# Fitting a nanobody to a cyanobacterial ester cyclase

A binder for this site on an ester cyclase from Cyanophyceae has to cover oily side chains while accommodating the charges beside them. A helical stretch of the target mixes phenylalanines with acidic and basic residues, and neighbouring strands add isoleucines and arginine. Burying hydrocarbon generally favors binding, but taking water from a charge without supplying a partner is costly.

The target sequence: MSCTENCGIDALRVYHESFFDDFFAAFPDIQIEIVQQVAEGDRVVSYIISHGKHSGSFYGIAPTGRSISTSVIRIDRVQDGKIAEHWSVSDAAGLMQQLQS

The starting nanobody: EVQLVESGGGLVQAGGSLRLSCAASGRTSNLYAMGWFRQAPGKERTFVARILWSKGSTYYADSVKGRFTISRDNAKNTVYLQMNSLKPEDTAIYYCAAVFELSLGSLIQYWGQGTQVTVSS

Structure prediction before any mutation:
Amino acid sequence: MSCTENCGIDALRVYHESFFDDFFAAFPDIQIEIVQQVAEGDRVVSYIISHGKHSGSFYGIAPTGRSISTSVIRIDRVQDGKIAEHWSVSDAAGLMQQLQS
Amino acid sequence: EVQLVESGGGLVQAGGSLRLSCAASGRTSNLYAMGWFRQAPGKERTFVARILWSKGSTYYADSVKGRFTISRDNAKNTVYLQMNSLKPEDTAIYYCAAVFELSLGSLIQYWGQGTQVTVSS
């Protein structure tokens, strides 16, 4: 998840919430599954797959009725039971290919 | 940790009604959405309904639209599913699902243990 120029923490939070609203409107049946998780020291790496059906408009693409699968790999540094740092990579191109093909 | 406790399942005649509840307890801050899925014997778990916690937007599977209503009580961290005009094909284990937003835009999903709904003909 990224924020383009001039983002503060409040702008980043608003961006994330707007994306999730759009995502759930398009895939209201989404299920989120941690497929694999490994830890070393204070870092946890999670491989997450989300599954859903394209039943609403998403970024201008009309509902296709297709089942989709999209993935995220995230790295979290945990301190005092909280996520202190977070990095992630998502397969946005793969998701768009599923919606367009 | 989060725990989800479903209640309200049971046996009912076709055409009847049931109301399911699911209460979230534990670390419930940043609750983003709650919903219901169901699984009939020998079949995959399928979506029933979802409600976004802050906005209250609702979504339904086509098979239940007009018969089922999802609602929430934000103060109790509880979601409800009012099921009317029940049919034998609604027979399933109903699972509560809750989605929480972690810091920096990540989502995590928890499942309840499930509650049996049986609709006799």

Numbering runs sequentially along each chain, without an antibody scheme. All structures and binding effects here are model predictions, so experiments might tell a different story. Each candidate carries substitutions in the nanobody and is compared with the parent, the best design up to that point.

1. R50G/Y59A/L104V changes CDR2 and CDR3. R50 lies against target F24 and hydrogen-bonds to the target backbone at P28 and I30, Y59 covers target A25 and P28, and L104 meets target H86. The candidate is expected to reduce affinity greatly. It has no reliable docked structure; shortening so many contacting side chains probably removes too much support.

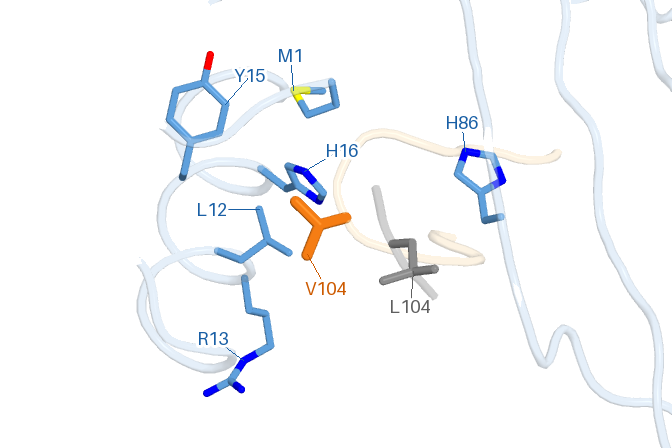
L104V near target L12, H16 and H86, overlaid on the parent's pose, with the old side chain gray, the new one orange and target residues blue. The close-ups each come from a single predicted structure, whose polar contacts are dashed; the text follows the consensus of the predictions, so the two can differ.

2. S54R replaces a CDR2 serine that makes no consistent contact with the target. This is expected to enhance affinity, and the candidate becomes the parent. R54 forms a salt bridge with target E17, and the binder's I108 now meets target I34. The long, positive side chain likely helps by reaching an acid that serine could not.

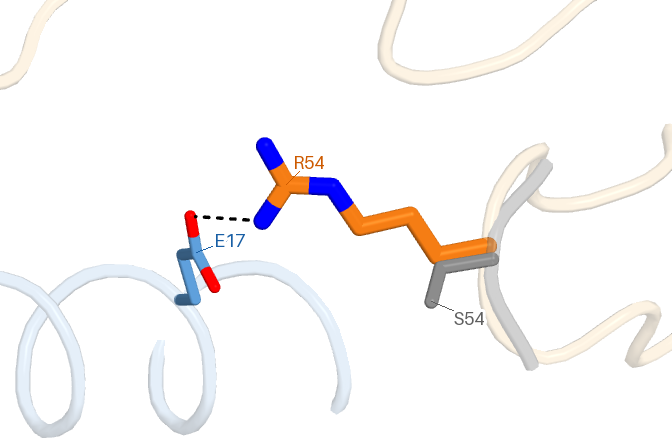
S54R with target E17.

3. R27S/R50K/L102I alters R27 in CDR1, which has no lasting target contact, R50 with its backbone bonds, and L102 in CDR3, which rests on target R74. A large reduction in affinity is expected. K50 still reaches target F24 and P28 but loses the bond to I30. I102 stays on target R74, though the binder's S103 loses its backbone bond there. Lysine may be unable to span the carbonyls that arginine bridges, but the substitutions cannot be separated.

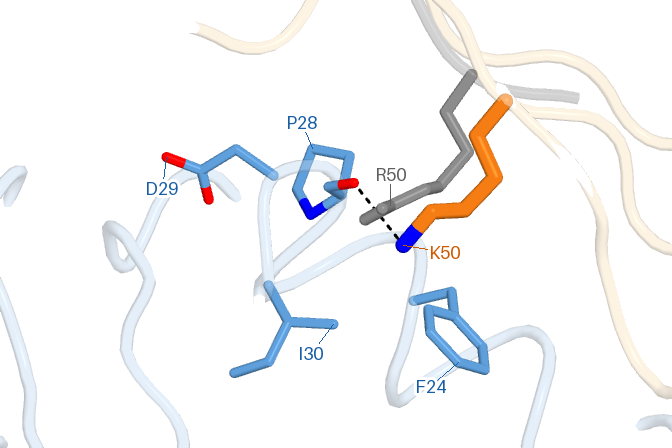
R50K with target F24, P28, D29 and I30.

4. E101Y/S103D/L104P reworks CDR3. E101 touches target F20 but sits near the like charge of E17, S103 makes a backbone bond to target R74, and L104 contacts target H86. Together they are expected to enhance affinity, and all are carried forward. Y101 lies against target R13, E17 and F20, while D103 adds a salt bridge to R13. P104 keeps the H86 contact, and the backbone from L102 to P104 now bonds to target R74. Relieved repulsion, a new charge pair and a stiffer loop could each contribute.

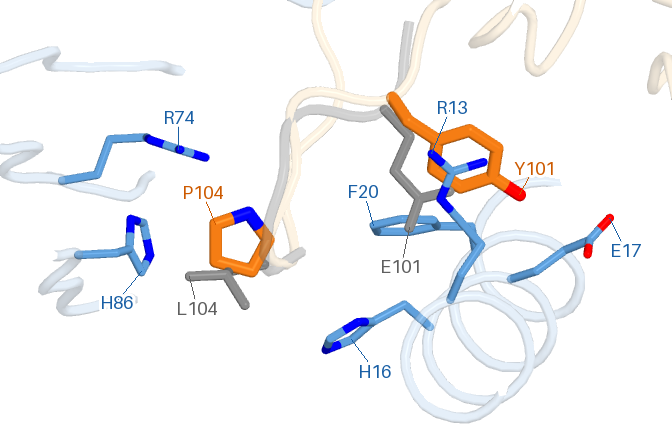
L104P and E101Y with target R13, E17, F20, R74 and H86.

5. Y59D/V99P/S106L replaces the tyrosine over target A25 and P28, a CDR3 valine on target F24, and a CDR3 serine hydrogen-bonded to target R74. Affinity is expected to fall sharply, and the complex cannot be modelled with confidence. Losing the ring, constraining the backbone with proline and removing a polar partner for the arginine are all plausible costs.

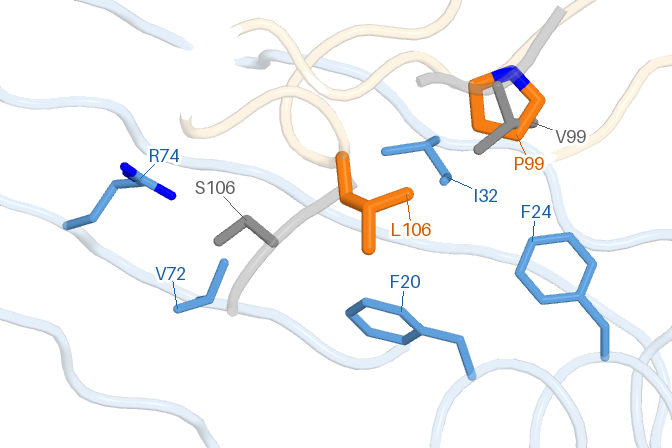
S106L and V99P overlaid on the parent's pose, near target F20, F24 and R74.

6. N30S/S57I/S106D touches every CDR. N30 hydrogen-bonds to target R13, S57 has no regular partner, and S106 bonds to target R74. The combination is expected to enhance affinity and becomes the new parent. D106 forms a salt bridge with target R74, while I57 remains uninvolved. S30 only grazes target R13, but neighbouring S29 gains a backbone bond to it, and P104 shifts its backbone bond from target R74 to H16. The charge pair is an appealing explanation, although it is never tested alone.

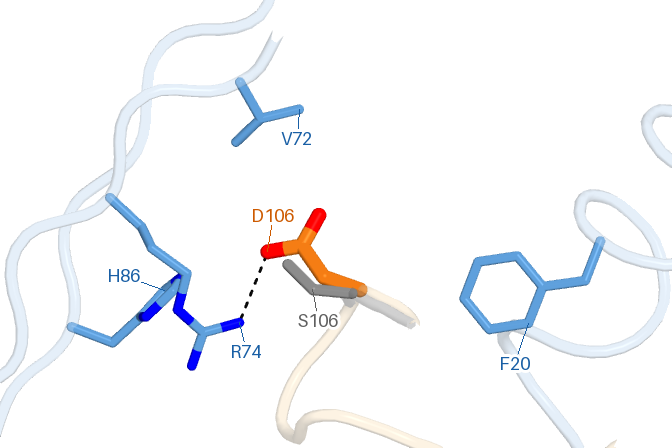
S106D with target F20, V72, R74 and H86.

7. L52V/P104I/L107R changes L52 in CDR2, on target D21 and F24; P104, against target H16 and H86; and L107 in CDR3, nestled among target F20, F24 and I32. Expected affinity drops steeply. I104 gains contacts including target I9, L12 and I83, but V52 hardly reaches F24 and R107 loses it. Uncovering that ring and putting a charge among nonpolar residues may outweigh the added packing.

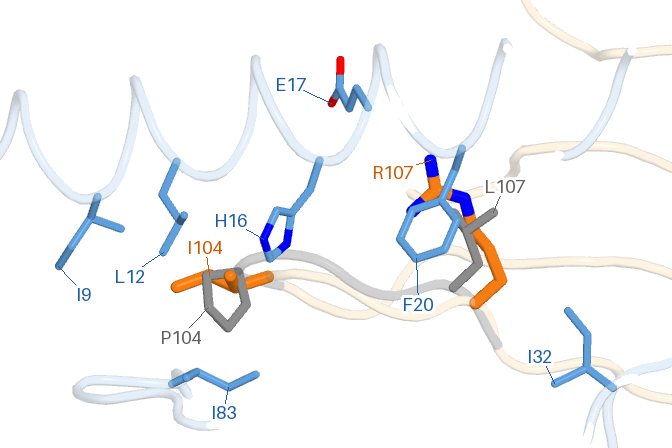
P104I and L107R with target I9, L12, F20, I32 and I83.

8. G105L adds a side chain where CDR3 passes lightly over target H16 and F20. This substitution alone is expected to reduce affinity substantially. L105 contacts target H16, but L102 loses its backbone bond to target R74, and S29 and Y101 release target R13. D103 gains a salt bridge to target R74 while approaching the like charge of D76. The loop apparently needs glycine's small size or backbone freedom to sit as it does in the parent.

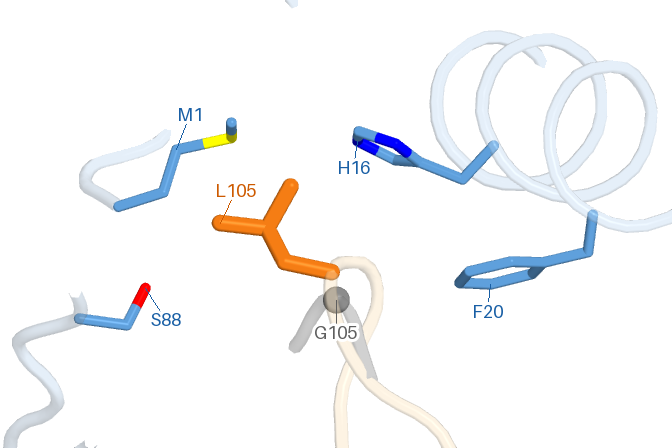
G105L with target H16, F20 and S88.

9. R54E/P104L/Q109V reverses the charge paired with target E17, replaces the proline at target H16 and H86, and changes a CDR3 glutamine resting on target I32. The expected result is a severe loss of affinity, with no dependable binding arrangement. Glutamate facing glutamate is a likely liability, given the earlier benefit of R54, though the other substitutions may share the cost.

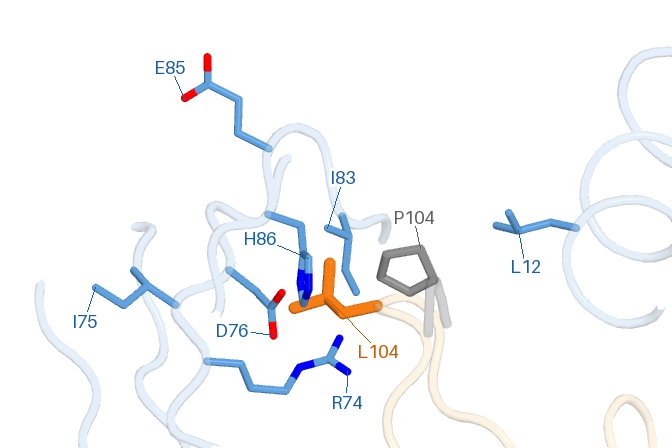
P104L overlaid on the parent's pose, near target L12, R74, I83 and H86.

10. Y59F/Y101V/D106L removes polar groups from Y59, on target F24, A25 and P28; Y101, on target R13 and F20; and D106, paired with target R74. These changes are expected to reduce affinity considerably. F59 loses target F24, V101 keeps only F20, and L106 touches R74 without balancing its charge. The binder's L102 also leaves that arginine. Hydrocarbon seems a poor replacement for polar groups near the target's arginines.

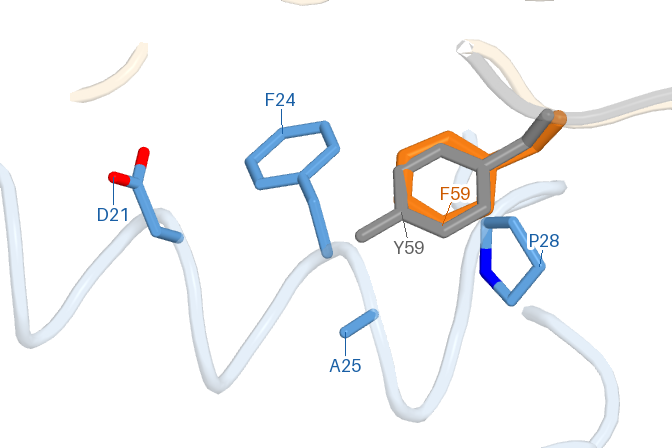
Y59F with target D21, F24, A25 and P28.

11. Y32K/D103Y/L107W starts in CDR1, where Y32 lies on target F20 and F24 and hydrogen-bonds to F20 and D21. D103 pairs with target R13 and bonds to R74, and L107 fills the target's phenylalanine patch. Much lower affinity is expected. The nanobody shifts: K32 pairs with target E17, Y103 moves to H86, and W107 also reaches F19 and F23. These new contacts apparently do not repay the lost polar network.

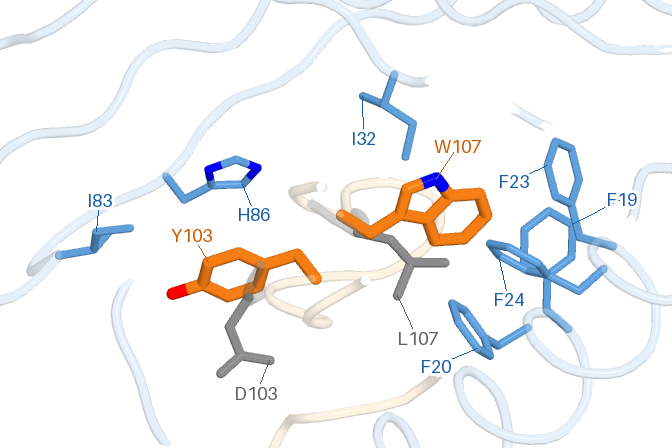
L107W and D103Y with target F19, F20, F23, F24 and H86.

12. L102N puts an amide in place of the leucine that lies along target R74 and bonds to it through the backbone. By itself, it is expected to reduce affinity markedly. N102 merely brushes target Q37, D103 loses its links to target R13 and R74, and V99 leaves target F24. Leucine's fit against the arginine probably positions the surrounding loop, which would explain why even backbone bonds disappear.

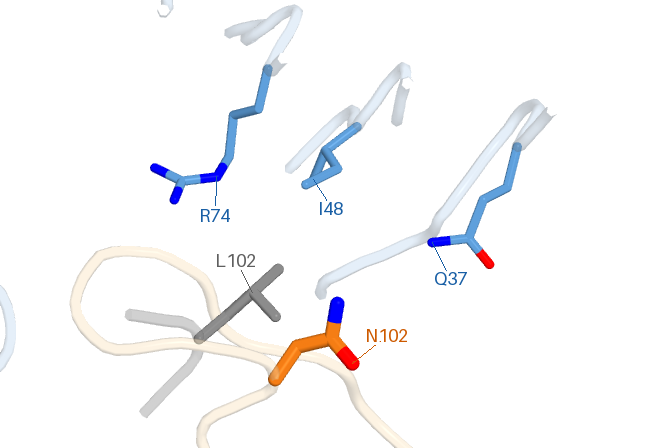
L102N with target Q37, I48 and R74.

13. S30A/Y32N/P104L alters the serine grazing target R13, the tyrosine spanning target F20, D21 and F24, and the proline at target H16 and H86. Affinity is expected to suffer heavily. A30 makes no consistent contact, N32 scarcely reaches the phenylalanines, and L104 keeps only target H86. L102 and D103 lose their bonds to the target too. Both the missing ring and a looser CDR3 could be responsible.

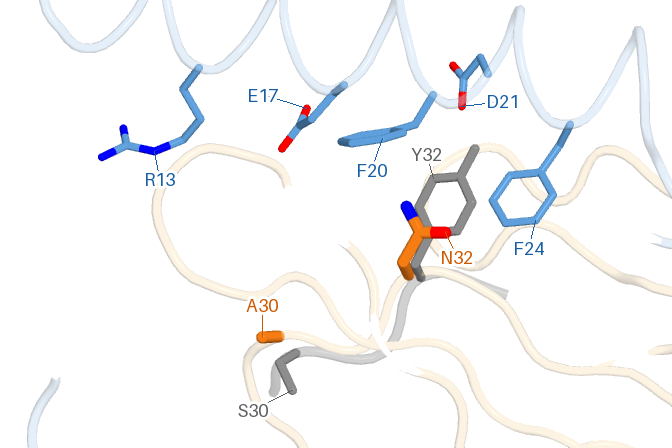
Y32N and S30A with target R13, F20, D21 and F24.

14. R54N/D106E/L107K changes the partners of target E17 and R74, along with the leucine on target F20, F24 and I32. The candidate is expected to reduce affinity by a wide margin. N54 has only a faint contact with target E17, and E106 and K107 just skim target I34. Keeping a negative charge at 106 does not preserve its salt bridge here, perhaps because lysine at 107 pulls the loop away from the nonpolar patch.

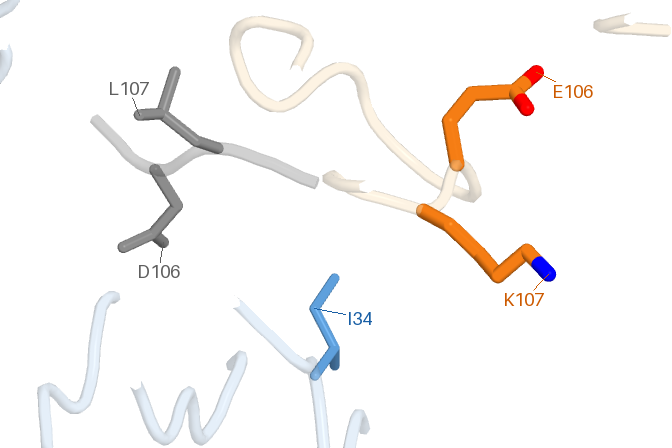
L107K and D106E near target I34, with the parent overlaid on the candidate's pose.

15. Y32W enlarges the ring that sits on target F20 and F24 and hydrogen-bonds to F20 and D21. A major reduction in affinity is expected. W32 still covers both phenylalanines and reaches target E17, but the hydrogen bonds vanish, and S29 and Y101 lose target R13. Aromatic packing alone seems insufficient; tyrosine's size and hydroxyl probably both matter.

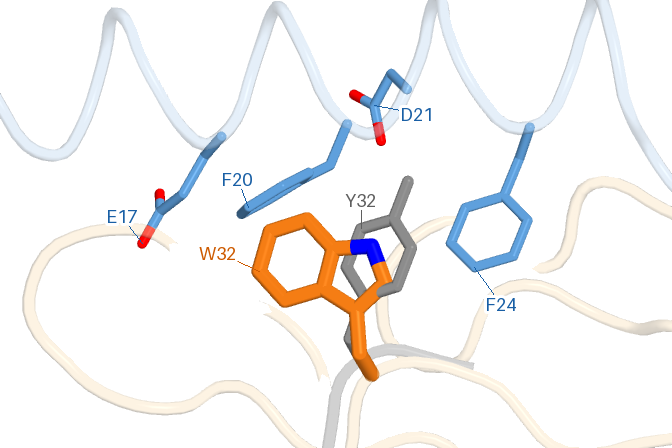
Y32W with target E17, F20, D21 and F24.

16. R50Y replaces the arginine that rests on target F24 and bonds to the target backbone at P28 and I30. This is expected to reduce affinity strongly. Y50 retains the packing but neither bond, and a new bond from the binder's Q109 to target I30 does not compensate. As with lysine, the likely shortfall is arginine's ability to donate hydrogen bonds in several directions.

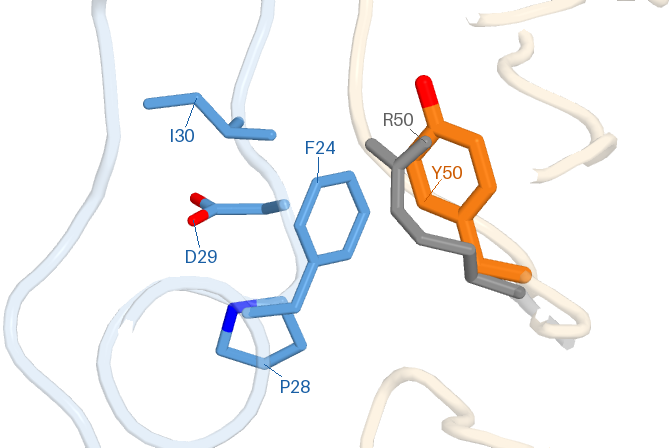
R50Y with target F24, P28, D29 and I30.

17. Y59D/Y101N/D103R replaces the tyrosines on target F24, A25 and P28 and on target R13 and F20, and reverses the charge paired with R13. Expected affinity is far lower, and no credible complex emerges. Arginine at 103 would plausibly repel the target's arginines, while the smaller polar residues give up aromatic packing.

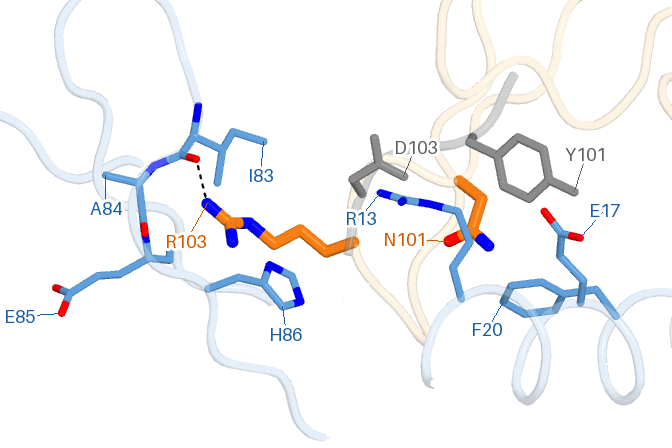
D103R and Y101N with target R13, E17, F20 and H86.

The best design is candidate 6, which carries N30S/S54R/S57I/E101Y/S103D/L104P/S106D relative to the start. It has a confidently modelled interface and is expected to enhance affinity greatly over the starting nanobody.

Its sequence: EVQLVESGGGLVQAGGSLRLSCAASGRTSSLYAMGWFRQAPGKERTFVARILWRKGITYYADSVKGRFTISRDNAKNTVYLQMNSLKPEDTAIYYCAAVFYLDPGDLIQYWGQGTQVTVSS

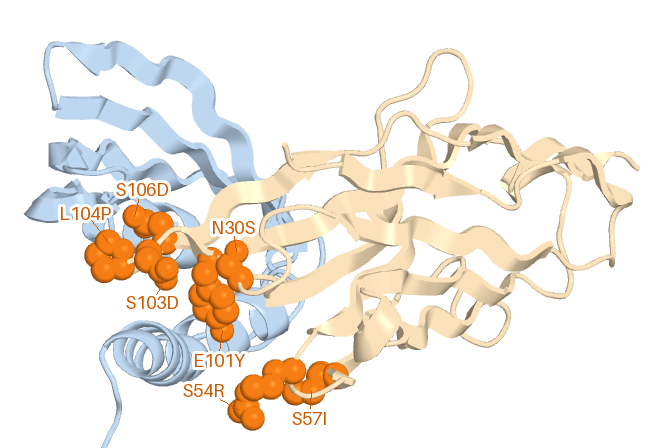
The final complex, with the target pale blue, the binder pale orange and side chains that differ from the start as orange spheres.

The predictions favor a binder that covers target F20 and F24 closely and matches the charges around them. On the binder, L52, Y59, V99, Y101 and L107 supply the covering surface. Y32 and R50 combine packing with hydrogen bonds to the target backbone, and other large side chains reproduce only part of that job. Around this core, the models prefer positive R54 and K55 opposite target E17 and D21, and negative D103 and D106 opposite target R13 and R74. CDR3 appears to need leucine at 102 and tiny glycine at 105, and it accommodates proline at 104.

Single substitutions support the choices at 32, 50, 54, 102 and 105; the other preferences rest on combined changes or modelled contacts. The predictions argue against like charges facing each other, a charge at 107, and extra bulk that gains local packing at the expense of the surrounding hydrogen bonds.